User: The target is a GNAT family acetyltransferase from Vibrionales.

Target sequence: MVRVAKIKDLDVLVSLFIAENEHNSDLAPDVVRKTEDVLNETELQDILSDENQLLIVSEHDGKVVGALLGNLADVKERRWTQSRTYGYIEELIVSSEARKLGVATGLVSYFSKWASALGASSVDLHVWSNNTGAIGFYTSAGFESKQNLLSKKLRS

Starting minibinder, the initial reference: QEEFKLYDEYGGNPYANLRFMMRIIRELEEYFKDDPELVAKLEEMYAKLKEIRRTDVFYREPELHAVYEELREFIEKYAQ

Modelled complex:
Amino acid sequence: MVRVAKIKDLDVLVSLFIAENEHNSDLAPDVVRKTEDVLNETELQDILSDENQLLIVSEHDGKVVGALLGNLADVKERRWTQSRTYGYIEELIVSSEARKLGVATGLVSYFSKWASALGASSVDLHVWSNNTGAIGFYTSAGFESKQNLLSKKLRS
Amino acid sequence: QEEFKLYDEYGGNPYANLRFMMRIIRELEEYFKDDPELVAKLEEMYAKLKEIRRTDVFYREPELHAVYEELREFIEKYAQ
């Protein structure tokens, strides 16, 4: 069951965010610092009080096993760029014990409905190119590559 | 004695950086709660971050960096 997070979820959310930070650090160790300072009560209160942010959790057997943090971005038109509203997935975390239970699908579906109801025409995210598992999931959920950031390592 | 450090970029994710700055601003507001002028400065920075988050972080990186520098200078001037 997917629901909006509550302040009482802080400890389990911190555990999920720590695990996700470790995973991201393993994927991109030259960029992502391993840390346990990933979320505190002040940050959670700010998230829950902001109508433009959504933090949802997935419960299975009375236990929170996944979370999604996202927001709604409202881009004003520019000379070369049309205005648009989109949802952005900042974090999607599923505990290793709950993989293959449809947790990620449920969280993304809930977020997409929330964003659409608020006028979003798309849901966007960034994912490391070597995170083939996440890319496979997002592709199966209907996401397509929009832009690629290419990098060439330079010699000294 | 309380230390208010701005840490380096958190994972290269601008939303994580923005959340961290907003957290530091709230902590500074509590620390300076009896100084309305300093609280007002902090609230102005917070409002800038909230507006950037609501619109488009990825196309407003110079504005985000300007708030980072403003916050860093505030800490250096008042919280040392």

All structures and binding changes discussed here come from computation, not laboratory measurement.

Is the binder worse than the reference after E27I and F58R?

Advisor: Yes, it is predicted to bind far worse. In the reference, binder loop residue F58 rests against target Y88 and H126, while E27 in helix 1 only grazes target N40. The mutant cannot be placed reliably, so its contacts are unknown. Lost aromatic packing is a plausible cause, but neither edit is isolated.

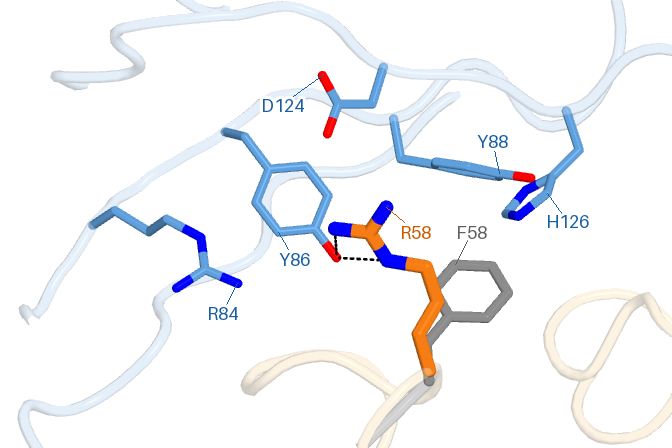
F58R near target R84, Y86, Y88, D124 and H126, with the old side chain gray, the new one orange and target residues blue. Each close-up shows one of several predicted models, with close polar atoms joined by dashes; a bond that most other predictions lack is treated as absent in the text.

User: How does N13L alter the way the binder recognises the target?

Advisor: Predicted recognition is essentially unchanged. Binder loop residue N13 brushes target E90 and E91, whereas leucine finds a hydrophobic partner in target V31. Elsewhere, binder R26 gains a salt bridge to target D46 and binder R23 loses its bridge to target E43, so gains and losses may cancel.

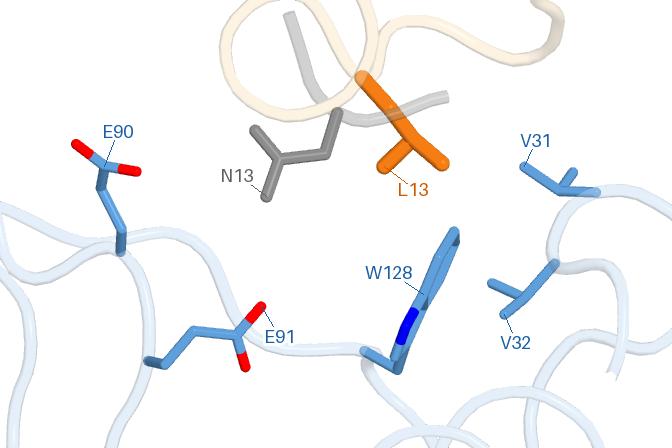
N13L with target V31, V32, E90, E91 and W128.

User: What happens to binding when the binder carries T55S?

Advisor: Binding is expected to stay level. T55, at the end of binder helix 2, makes a backbone-to-backbone hydrogen bond with target D74. Serine only skims target A73 and D74, suggesting that this bond is dispensable by itself.

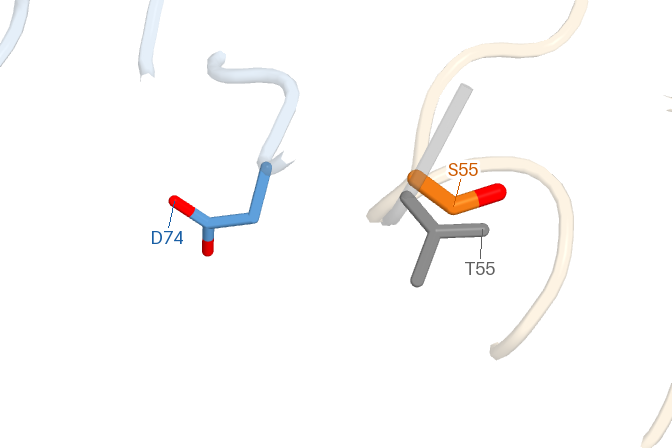
T55S beside target D74.

User: Determine whether binding rises after E3K and G11D.

Advisor: No, predicted binding stays flat. Both edits lie in binder loops. Position 3 has no lasting target contact with either charge, and position 11 goes from grazing target V31 and V32 to grazing only V31.

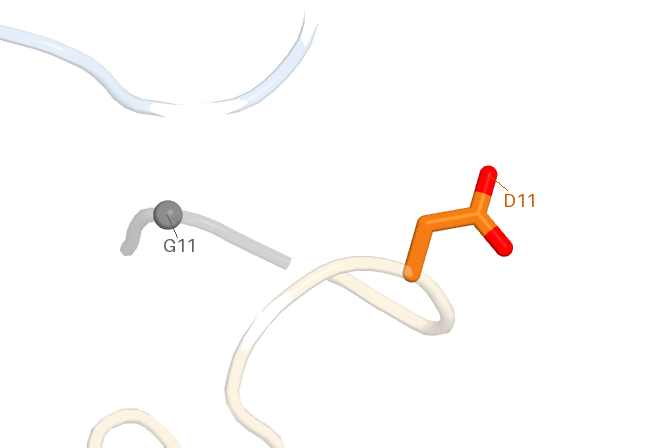
G11D, with the old binder laid onto the new pose.

User: What is your verdict on R23F with D56T: a help, a hindrance, or neither?

Advisor: A large hindrance in the prediction. R23 in binder helix 1 forms salt bridges with target D37 and E43, while binder loop residue D56 lies against target V75 and hydrogen-bonds to target Y86. The mutant has no dependable pose. Phenylalanine cannot pair with those acidic residues, but either edit could be responsible.

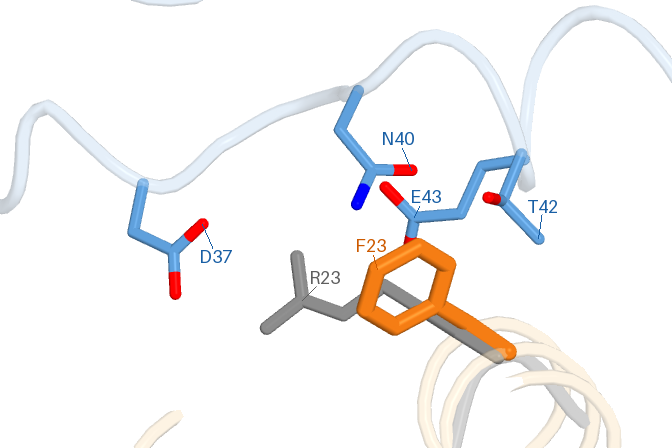
R23F laid onto the earlier design's pose, with target D37, N40, T42 and E43.

User: Would the Y59E mutant be a stronger or a weaker candidate?

Advisor: Neither; it is modelled as about equivalent. Y59 in binder helix 3 only just reaches target R78. Glutamate could complement that positive charge, but forms no stable contact here.

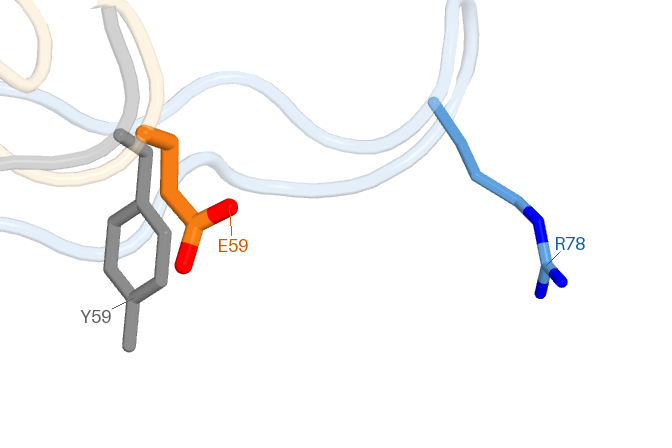
Y59E near target R78.

User: Is the binder worse after G11D, Y46F and T55S together?

Advisor: Yes, its predicted binding is worse. Y46 in binder helix 2 hydrogen-bonds to target D46, and phenylalanine, lacking the hydroxyl, loses that bond. Binder D11 again grazes target V31, and S55 again gives up the backbone bond to target D74. Those edits are tolerated in earlier mutants, which makes Y46F the suspect, although the losses may matter only in combination.

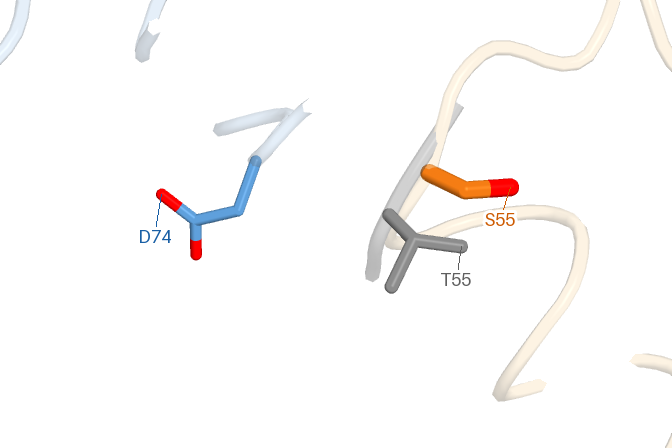
The T55S edit of this mutant, beside target D74.

User: How does Y59A alter recognition?

Advisor: Computed recognition is about the same. Alanine drops the faint contact with target R78, and binder R53 loses its salt bridge to target D46. As with Y59E, the ring appears to contribute little.

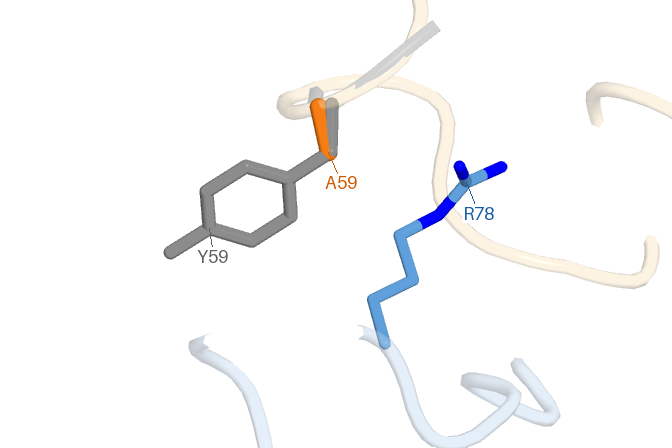
Y59A near target R78.

User: What happens to binding with N13K?

Advisor: It probably stays level, going by the prediction. Lysine turns the binder loop's glancing contact with target E91 into a salt bridge, while binder R54 stops resting on target N52. An added charge pair need not bring a net gain, perhaps because both partners must shed some water.

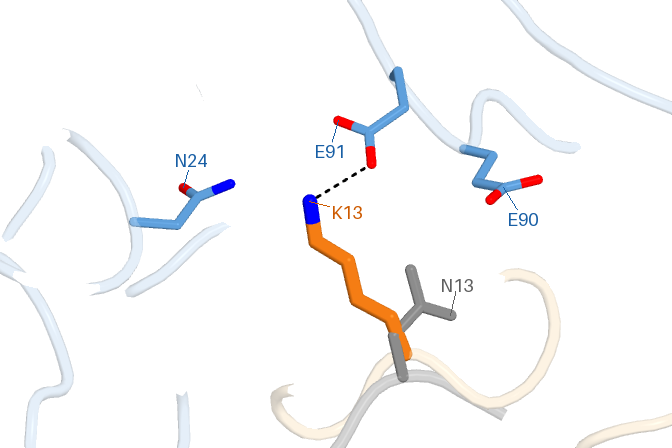
N13K with target N24, E90 and E91.

User: Does binding rise after D8E, R53L and F58L?

Advisor: No, modelled binding stays flat. Binder loop position 8 has no steady contact before or after. In helix 2, R53L removes salt bridges to target D46 and D50, but keeps contact with target Q53 and adds packing and a backbone hydrogen bond to target N71. F58L retains packing against target H126, though not Y88. New links from binder R19 to target Q53 and binder R26 to target D46 may help compensate.

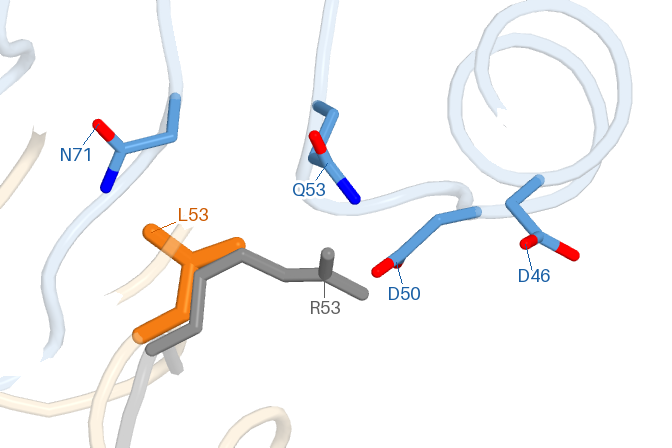
R53L with target D46, D50, Q53 and N71.

User: Is Y15W a help, a hindrance, or neither?

Advisor: A severe predicted hindrance. Y15 in binder helix 1 nestles among target N71, Y88 and E90 and hydrogen-bonds to N71. With tryptophan, no trustworthy arrangement emerges. This lone edit suggests that the site cannot accommodate the larger ring system.

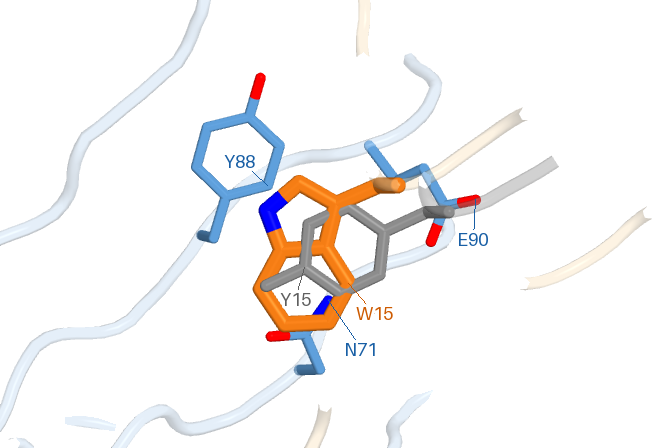
Y15W with target N71, Y88 and E90.

User: Would N13L, Y15H and F58H make a stronger or a weaker candidate?

Advisor: Stronger, the prediction suggests, and this mutant becomes the reference. Binder L13 leaves the acidic pair that asparagine brushes and settles against target V31 and W128. Binder H15 loses the hydrogen bond to target N71 but stays against target Y88 and E90, and binder H58 keeps the packing with target Y88 and H126. The salt bridge to target D46 passes from binder R53 to R26. Since N13L alone is neutral, the compact, polar histidines may contribute, but no single edit can take the credit.

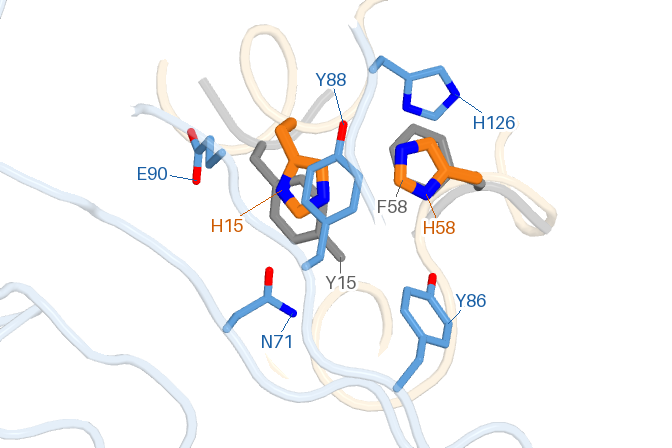
Y15H and F58H with target N71, Y86, Y88, E90 and H126.

User: Is the binder worse than this reference after E27R?

Advisor: No, it is predicted to bind about the same. Binder E27 has no persistent contact here, while arginine forms a salt bridge with target D37. Binder R23 already pairs with that residue, so the extra charge may be redundant.

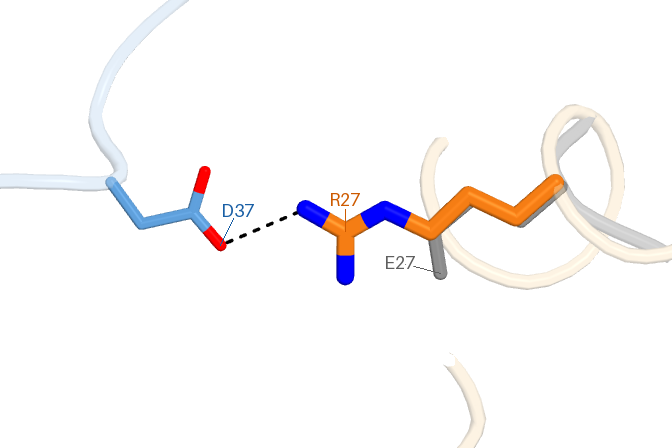
E27R beside target D37.

User: How does F20Q alter recognition of the target?

Advisor: Predicted recognition improves, and F20Q joins the reference. Neither side chain at this helix 1 position makes a lasting target contact. Elsewhere, binder Y10 gains packing against target V31, while binder Y7 and L13 lose theirs against target R33 and W128, respectively. These shifts do not clearly explain the gain.

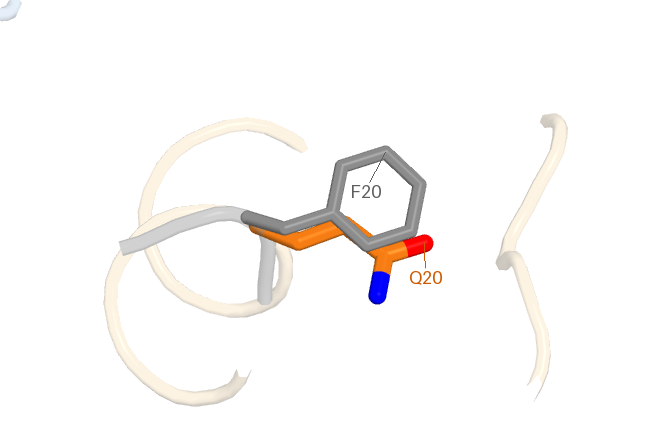
Close-up of the binder edit F20Q.

User: What happens when the binder carries R19Y, K50R and Y59F?

Advisor: Binding is expected to deteriorate sharply. R19 in binder helix 1 hydrogen-bonds to target Q53 and forms a salt bridge with target E90. K50 in helix 2 grazes target D50, and binder Y59 leans on target R78. The mutant's placement is too uncertain to show contacts. Losing R19's charge is a likely explanation, given the earlier tolerance at position 59, but the edits are not separated.

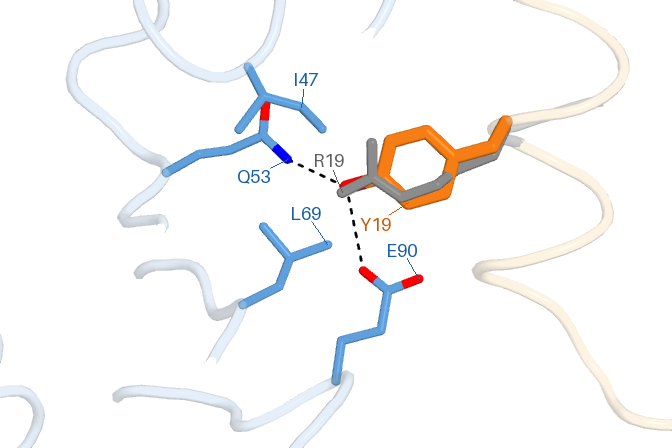
R19Y with target I47, Q53, L69 and E90.

User: Determine whether binding rises after H58Y and R60N.

Advisor: Yes, predicted binding rises, and both edits enter the reference. Binder Y58 preserves the packing against target Y88 and H126 and adds hydrogen bonds to them. Position 60 in binder helix 3 only skims target R78 either way. Tyrosine's ring and hydroxyl may suit this polar aromatic patch, though removing a positive charge near R78 could also help.

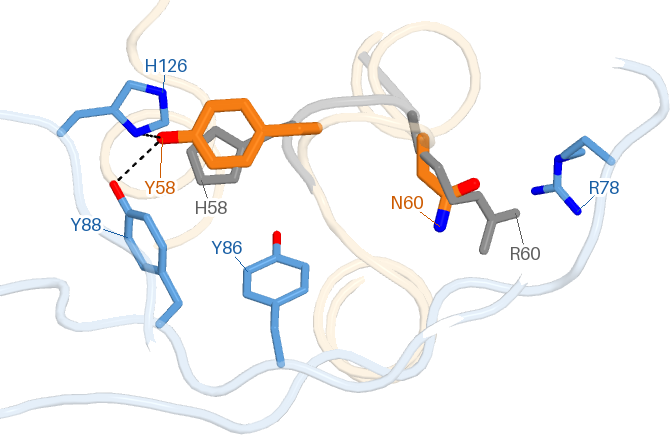
H58Y and R60N with target R78, Y86, Y88 and H126.

User: Could you give your verdict on D56G: help, hindrance, or neither?

Advisor: Neither, as modelled. Glycine gives up binder D56's packing against target A73, V75 and Y86, along with the hydrogen bond to Y86. Binder Y59 gains hydrogen bonds to target R78 and R84, possibly offsetting the loss.

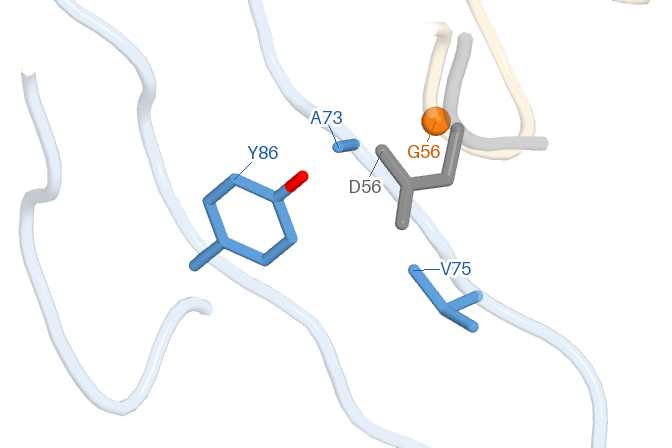
D56G with target A73, V75 and Y86.

User: Would Y59E on the current reference be a stronger or a weaker candidate?

Advisor: Neither; the predictions are about equivalent. Binder Y59 now just brushes target T81, whereas glutamate lies against target V75 and forms a salt bridge with target R78. The closer contacts bring no clear benefit, so the reference stands.

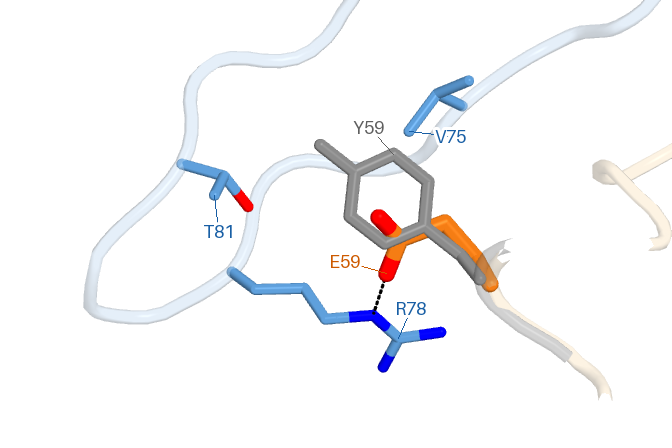
Y59E with target V75, R78 and T81.

User: Which design is best overall?

Advisor: The one carrying N13L, Y15H, F20Q, F58Y and R60N. It is predicted to bind far better than the start, with a confidently modelled interface.

Its sequence: QEEFKLYDEYGGLPHANLRQMMRIIRELEEYFKDDPELVAKLEEMYAKLKEIRRTDVYYNEPELHAVYEELREFIEKYAQ

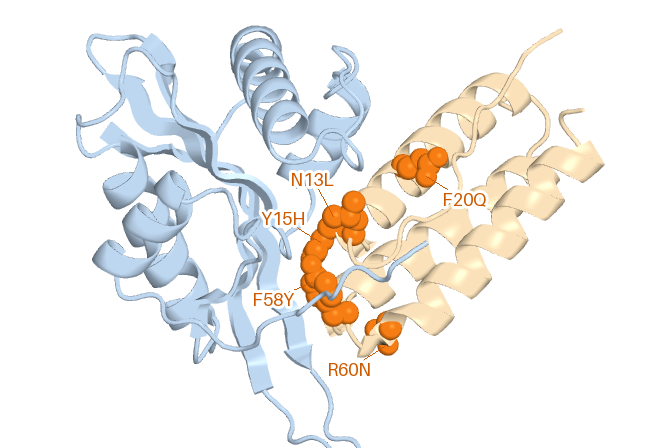
The whole final complex, with the target pale blue, the binder pale orange and side chains that differ from the start as orange spheres.

User: What does this target want from a binder?

Advisor: The predictions favor positive side chains facing its acidic surface. In the best design, binder R19 pairs with target E90, R23 with target D37 and E43, R26 with target D46, R53 with target D50, and R54 with target D74, which it also holds backbone to backbone. R19 and R23 look safest left alone, as does binder Y46 with its hydroxyl for target D46, although each is replaced only alongside other edits. R53 can give way to leucine in at least one combination.

They also favor suitably sized rings around target Y88: a compact histidine at binder position 15, and a tyrosine at 58 that both packs and hydrogen-bonds with target Y88 and H126. Away from direct contact, glutamine is preferred to phenylalanine at binder position 20.

The predictions argue against tryptophan at binder position 15 and, less certainly, arginine at 58. They give no clear reward for extra salt bridges from binder positions 13, 27 or 59.